The target was a RuvB-like helicase from Gnathostomata, possibly a single domain of it.

Target sequence: MPMLEREIIKIRAQTEGISISEEALNHLGEIGTKTTLRYSVQLLTPANLLAKINGKDSIEKEHVEEISELFYDAKSSAKILADQQDKYMK

Starting minibinder sequence: SEEERAEKIIDIAVEIIRKAGDKDLKRIFLIAAIHFSMAKDSDSSSEKKELMRIFFALMKKFAKLAKKVAKEDDSDHKEEIERLYKELLKLLQ

Predicted structure:
Amino acid sequence: MPMLEREIIKIRAQTEGISISEEALNHLGEIGTKTTLRYSVQLLTPANLLAKINGKDSIEKEHVEEISELFYDAKSSAKILADQQDKYMK
Amino acid sequence: SEEERAEKIIDIAVEIIRKAGDKDLKRIFLIAAIHFSMAKDSDSSSEKKELMRIFFALMKKFAKLAKKVAKEDDSDHKEEIERLYKELLKLLQ
């Protein structure tokens, strides 16, 4: 499954014109296996923008790690808010 | 055209961050970029609208911080950062 998810992520990056290192792509495949493919695909754009901020031409593993940590914190907060949904919906 | 406007905002924000080097600007921007990415991936019109609303709200906060950062900037980049955040504000109207 990581190899298939890796190839799907690679195709999405190519479609969007995003350059990504082999190591970063492998890491996204691993993330997709532990979470979902959709989540890993969503990391591409923010990681590419972080690479540009750092003056890099390609997404490197460190960019994926930084975005994943930020996204993970936001996802955890969203889960807490979802668990409290009944308090805010009434 | 809303997506075209968002992409122009993103391009300007990246340039501001590169010139200013401010960590708070970078963090606010990356959180906004995450919401933009989720909006692009969504099949739900209502979800896309809410995610884009969050993106624009965060970018307004970014622009306010960029103004403060530019005022305190003593580098050769000060005038360019000021030009960029003013252009950003026009797009956020």

All complexes described here were modeled, and the binding outcomes were predicted from them rather than measured.

The first variant, R to F at position 18, was predicted to bind more weakly than the starting design, which remained the incumbent. In binder helix 1, R18 had hydrogen-bonded to the backbone of target K52 and rested against target I53. F18 only grazed target K52, I53 and G55, and binder K26 lost its packing with target L50. The ring could not donate a hydrogen bond and apparently found little nonpolar contact in exchange.

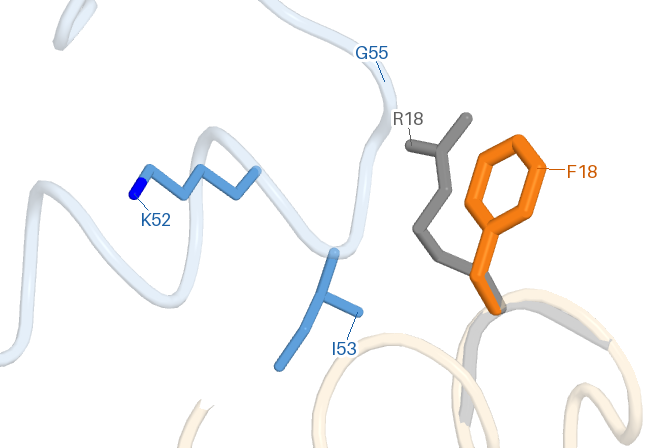
R to F at position 18 beside target K52, I53 and G55, with the earlier binder overlaid on the new pose (old side chain gray, new side chain orange, target residues blue). In every panel, a dashed line is a polar contact in that particular model; only those that persist from model to model count as bonds in the text.

Predicted engagement of the target was essentially unchanged by K to R at position 40, and the edit was not kept. K40, in binder helix 2, had lightly brushed target E16 and T45, whereas R40 brushed only T45. Exchanging one long cation for another at so marginal a contact probably altered little.

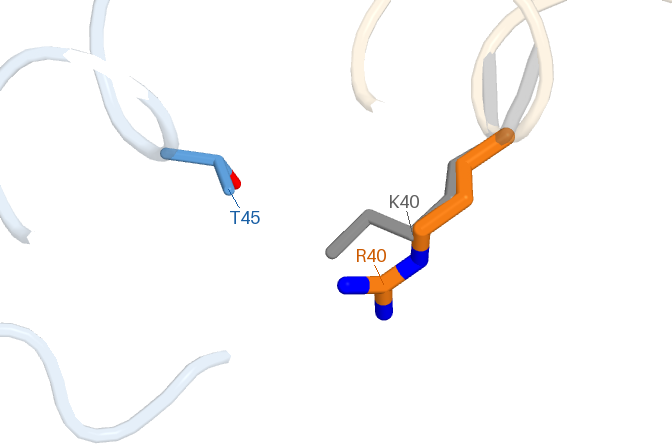
K to R at position 40 near target T45, with the earlier binder overlaid on the new pose.

Applied to this binder, K to H at position 26 was predicted to be strongly detrimental to binding. K26, in binder helix 2, had lain against target L50 and I53 while forming a salt bridge with target E66. H26 made only glancing contact with these residues. Histidine is shorter, stiffer and mostly uncharged, so it plausibly replaced neither the hydrocarbon stem of lysine nor its charged tip.

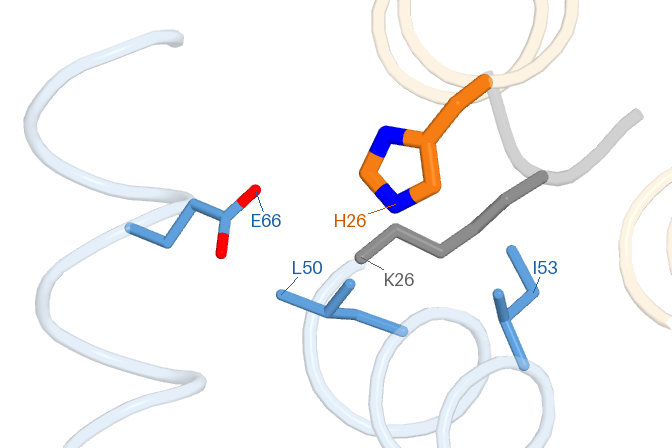
K to H at position 26, with target L50, I53 and E66.

The variant with K to L at position 26 was expected to bind on par with the incumbent, which retained K26. Binder L26 kept the packing with target I53 but gave up target L50 and the E66 salt bridge, while binder V14 gained contact with target K52. Loss of the salt bridge alone therefore seemed insufficient to explain the histidine result. Aliphatic contact with target I53, which lysine and leucine both supplied, may have mattered more.

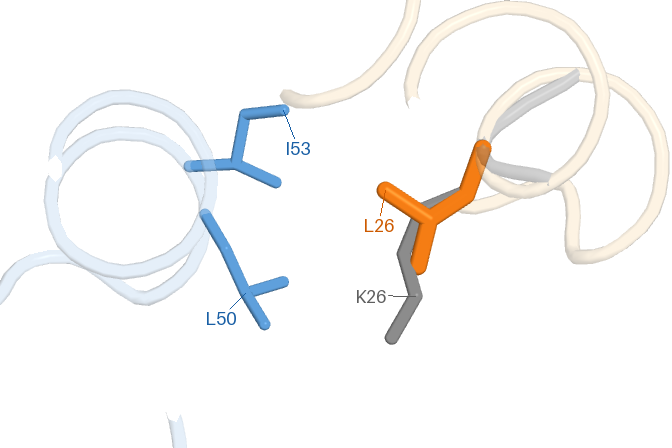
K to L at position 26 beside target L50 and I53, with the earlier binder overlaid on the new pose.

Modeled engagement stayed about level after I to M at position 9, and the edit was not carried forward. Neither side chain at this site in binder helix 1 made consistent contact with the target, which fitted the neutral result.

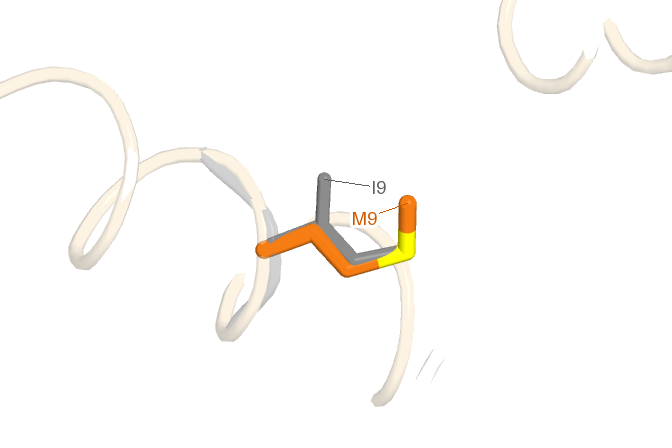
I to M at position 9, with the earlier binder overlaid on the new pose and no target residue near enough to draw.

The edit L to Y at position 30 was predicted to be severely harmful to binding. L30, in binder helix 2, had nestled among target L50, I67 and L70. The variant could not be placed reliably on the target, so its contacts were unknown. One reading was that this aliphatic patch could not accommodate a larger ring bearing a polar hydroxyl.

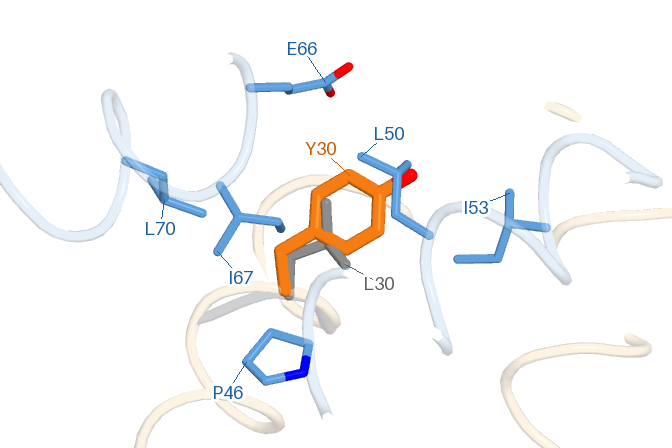
L to Y at position 30, with the variant overlaid on the earlier pose beside target P46, L50, I53, E66, I67 and L70.

Weaker binding than the incumbent's was expected of the variant with R to L at position 27. In binder helix 2, both R27 and L27 leaned on target L70, but the distant salt bridge between binder E47 and target R38 disappeared. The local contacts did not explain the decline.

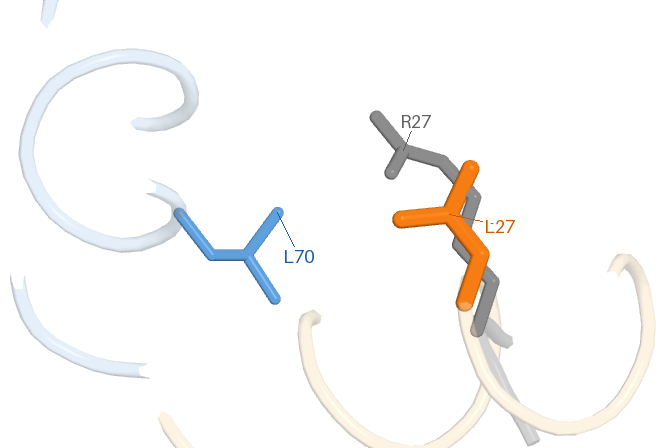
R to L at position 27, with target L70.

Computed engagement persisted at about the same level with E to R at position 47, and the incumbent stood. E47, in binder helix 3, had formed a salt bridge with target R38, whereas R47 lay near the like charge of target K75. Binder D41 meanwhile gained a backbone hydrogen bond with target R38. Tolerance of the charge reversal suggested that the original bridge contributed little, or that the new bond offset its loss.

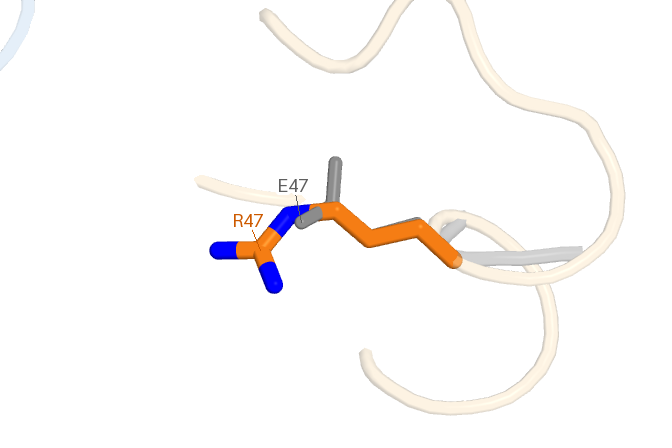
E to R at position 47, with the earlier binder overlaid on the new pose and no target residue near enough to draw.

In this binder, L to A at position 30 was predicted to be highly detrimental to binding. Binder A30 scarcely reached target L50, I67 and L70, against which leucine had packed, and binder E47 lost its salt bridge with target R38. A methyl group probably left the patch underfilled. Together with the tyrosine result, this pointed to a need for a medium-sized nonpolar side chain.

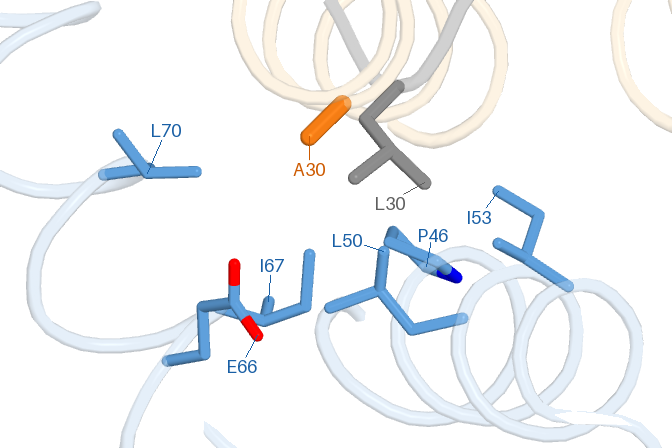
L to A at position 30, with target P46, L50, I53, E66, I67 and L70.

The variant with D to E at position 41 was predicted to bind more strongly and became the incumbent. D41, in binder helix 2, had formed a salt bridge with target R38 and had both hydrogen-bonded to and packed against target Q42. E41 kept that packing but paired with target R12 instead. The extra methylene presumably let the carboxylate reach a better-placed partner. This appeared to outweigh its closeness to the like charge of target E16, the lost Q42 hydrogen bond and the lost contact between binder K26 and target L50.

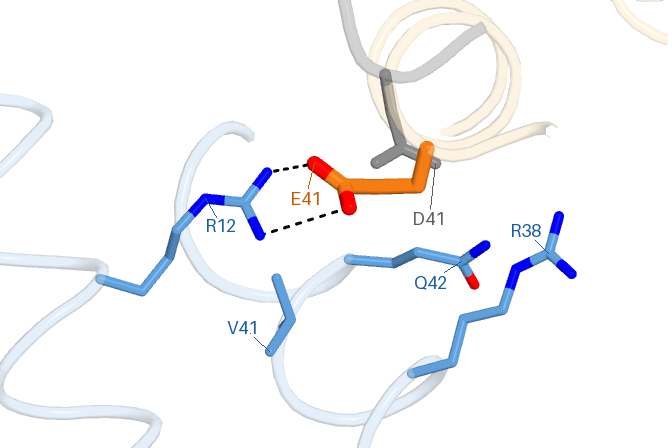
D to E at position 41, with target R12, R38, V41 and Q42.

Predicted engagement intensified with I to K at position 31, and this variant, which also carried E41, became the incumbent. I31, in binder helix 2, had packed only against target L70. K31 preserved that contact, extended to target A74, formed a salt bridge with target D73 and hydrogen-bonded to target S77. Binder K26 also gained packing with target L50 and I53. Lysine seemed suited to this boundary, where its stem could cover nonpolar surface while its amine reached polar partners.

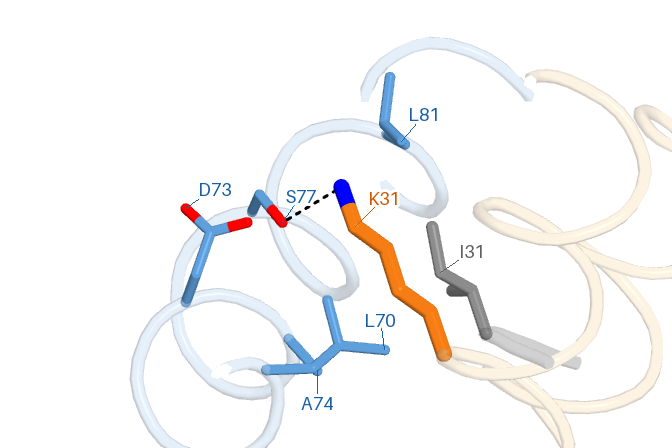
I to K at position 31, with target L70, D73, A74, S77 and L81.

Applied to the new incumbent, K to E at position 8 was predicted to be neutral for binding and was not adopted. Neither residue at this site in binder helix 1 held a stable contact with the target. Binder K60 picked up contact with target Q85, without evident benefit.

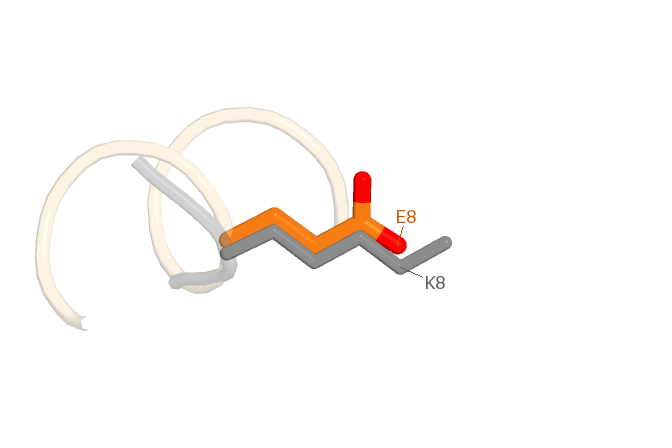
K to E at position 8, with no target residue near enough to draw.

The variant with I to T at position 17 was expected to bind about as well as the incumbent, which kept I17. In binder helix 1, T17 still lay against target I53, as isoleucine had, although binder V14 and K26 lost their packing with that residue. A smaller, more polar side chain thus appeared acceptable here.

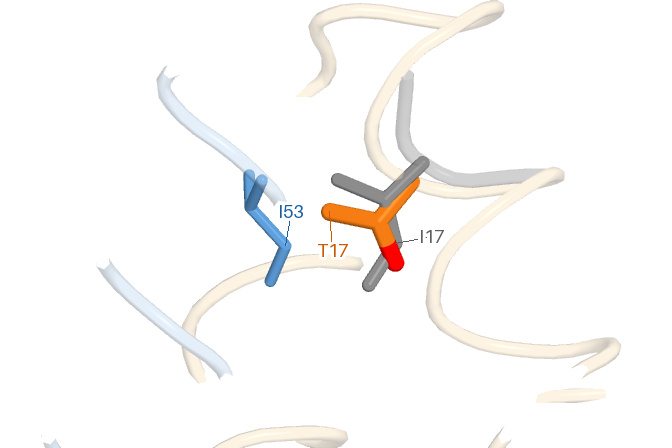
I to T at position 17, with target I53.

Modeled engagement held steady with D to V at position 11, and the edit was set aside. Neither D11 nor V11, in binder helix 1, touched the target consistently, so the added nonpolar surface presumably had no partner there.

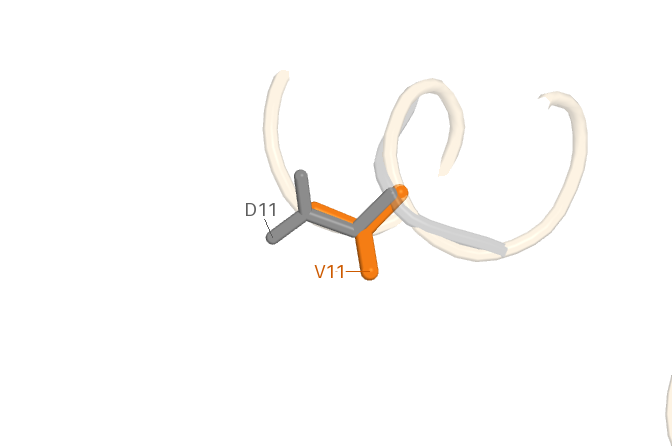
D to V at position 11, with no target residue near enough to draw.

The edit A to I at position 57 was predicted to be neutral for binding and was not retained. A57, in binder helix 3, had contacted target A82. I57 additionally reached target L81 and Q85, and binder I34 gained contact with target A74. The site evidently had room for a larger side chain, but broader contact did not translate into better predicted binding.

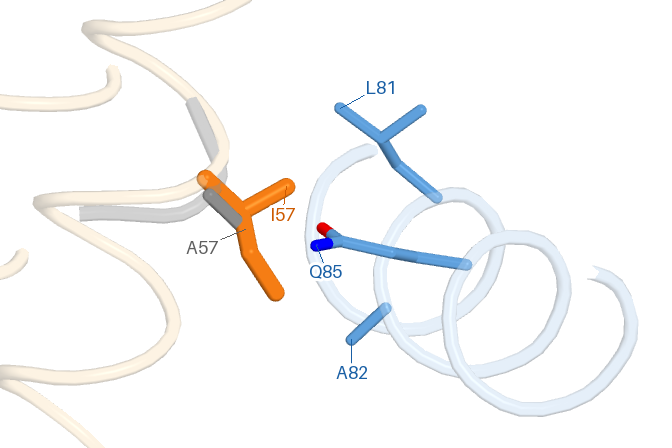
A to I at position 57, with target L81, A82 and Q85.

Binding comparable to the incumbent's was expected of the variant with I to S at position 17, and I17 again stayed. Binder S17 maintained the contact with target I53, while binder V14 lost its own. As with threonine, the result suggested that the nonpolar bulk of isoleucine was dispensable at this position.

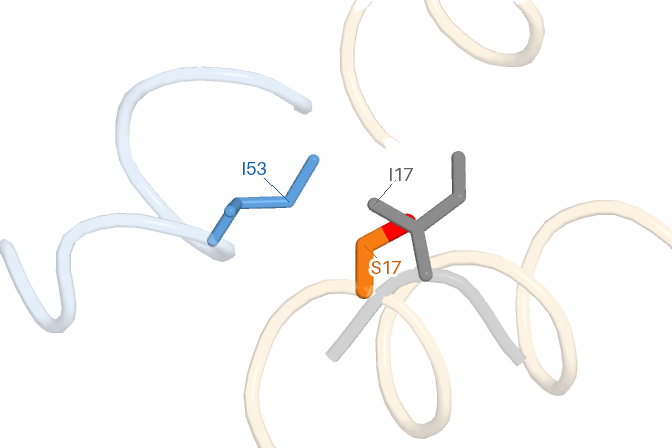
I to S at position 17, with target I53.

The best design overall combined D to E at position 41 with I to K at position 31. It was predicted to bind better than the starting design, and its interface was modeled with confidence.

Final sequence: SEEERAEKIIDIAVEIIRKAGDKDLKRIFLKAAIHFSMAKESDSSSEKKELMRIFFALMKKFAKLAKKVAKEDDSDHKEEIERLYKELLKLLQ

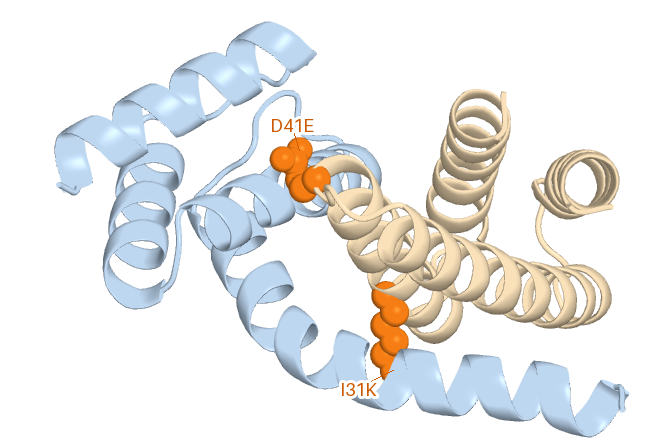
The whole final complex, with the target pale blue, the binder pale orange and the side chains that differ from the start as orange spheres.

Taken together, the predictions favored a binder whose helix 2 covered the target's nonpolar surface, flanked by long charged side chains. Binder L30, against target L50, I67 and L70, tolerated neither replacement tried. Position 26 accepted lysine or leucine, apparently for aliphatic contact with target I53. Lysine was preferred at position 31, reaching target D73 and S77, and glutamate at position 41, reaching target R12. In helix 1, arginine was favored at position 18, where it could donate a hydrogen bond to the backbone of target K52.

Other contacts in the final model went untested. These included binder I10, V14 and F29 on target L49 or I53, binder I34 and M38 around target F71, and binder S37 at the backbone of target Q42. In helix 3, binder I54 and L58 lay near target A78, and binder R53 paired with target D83 and D86.

The edits tried at binder positions 8, 9, 11, 17, 40, 47 and 57 made little predicted difference. The predictions argued against phenylalanine at position 18 and leucine at position 27, and most strongly against histidine at position 26 and either alanine or tyrosine at position 30.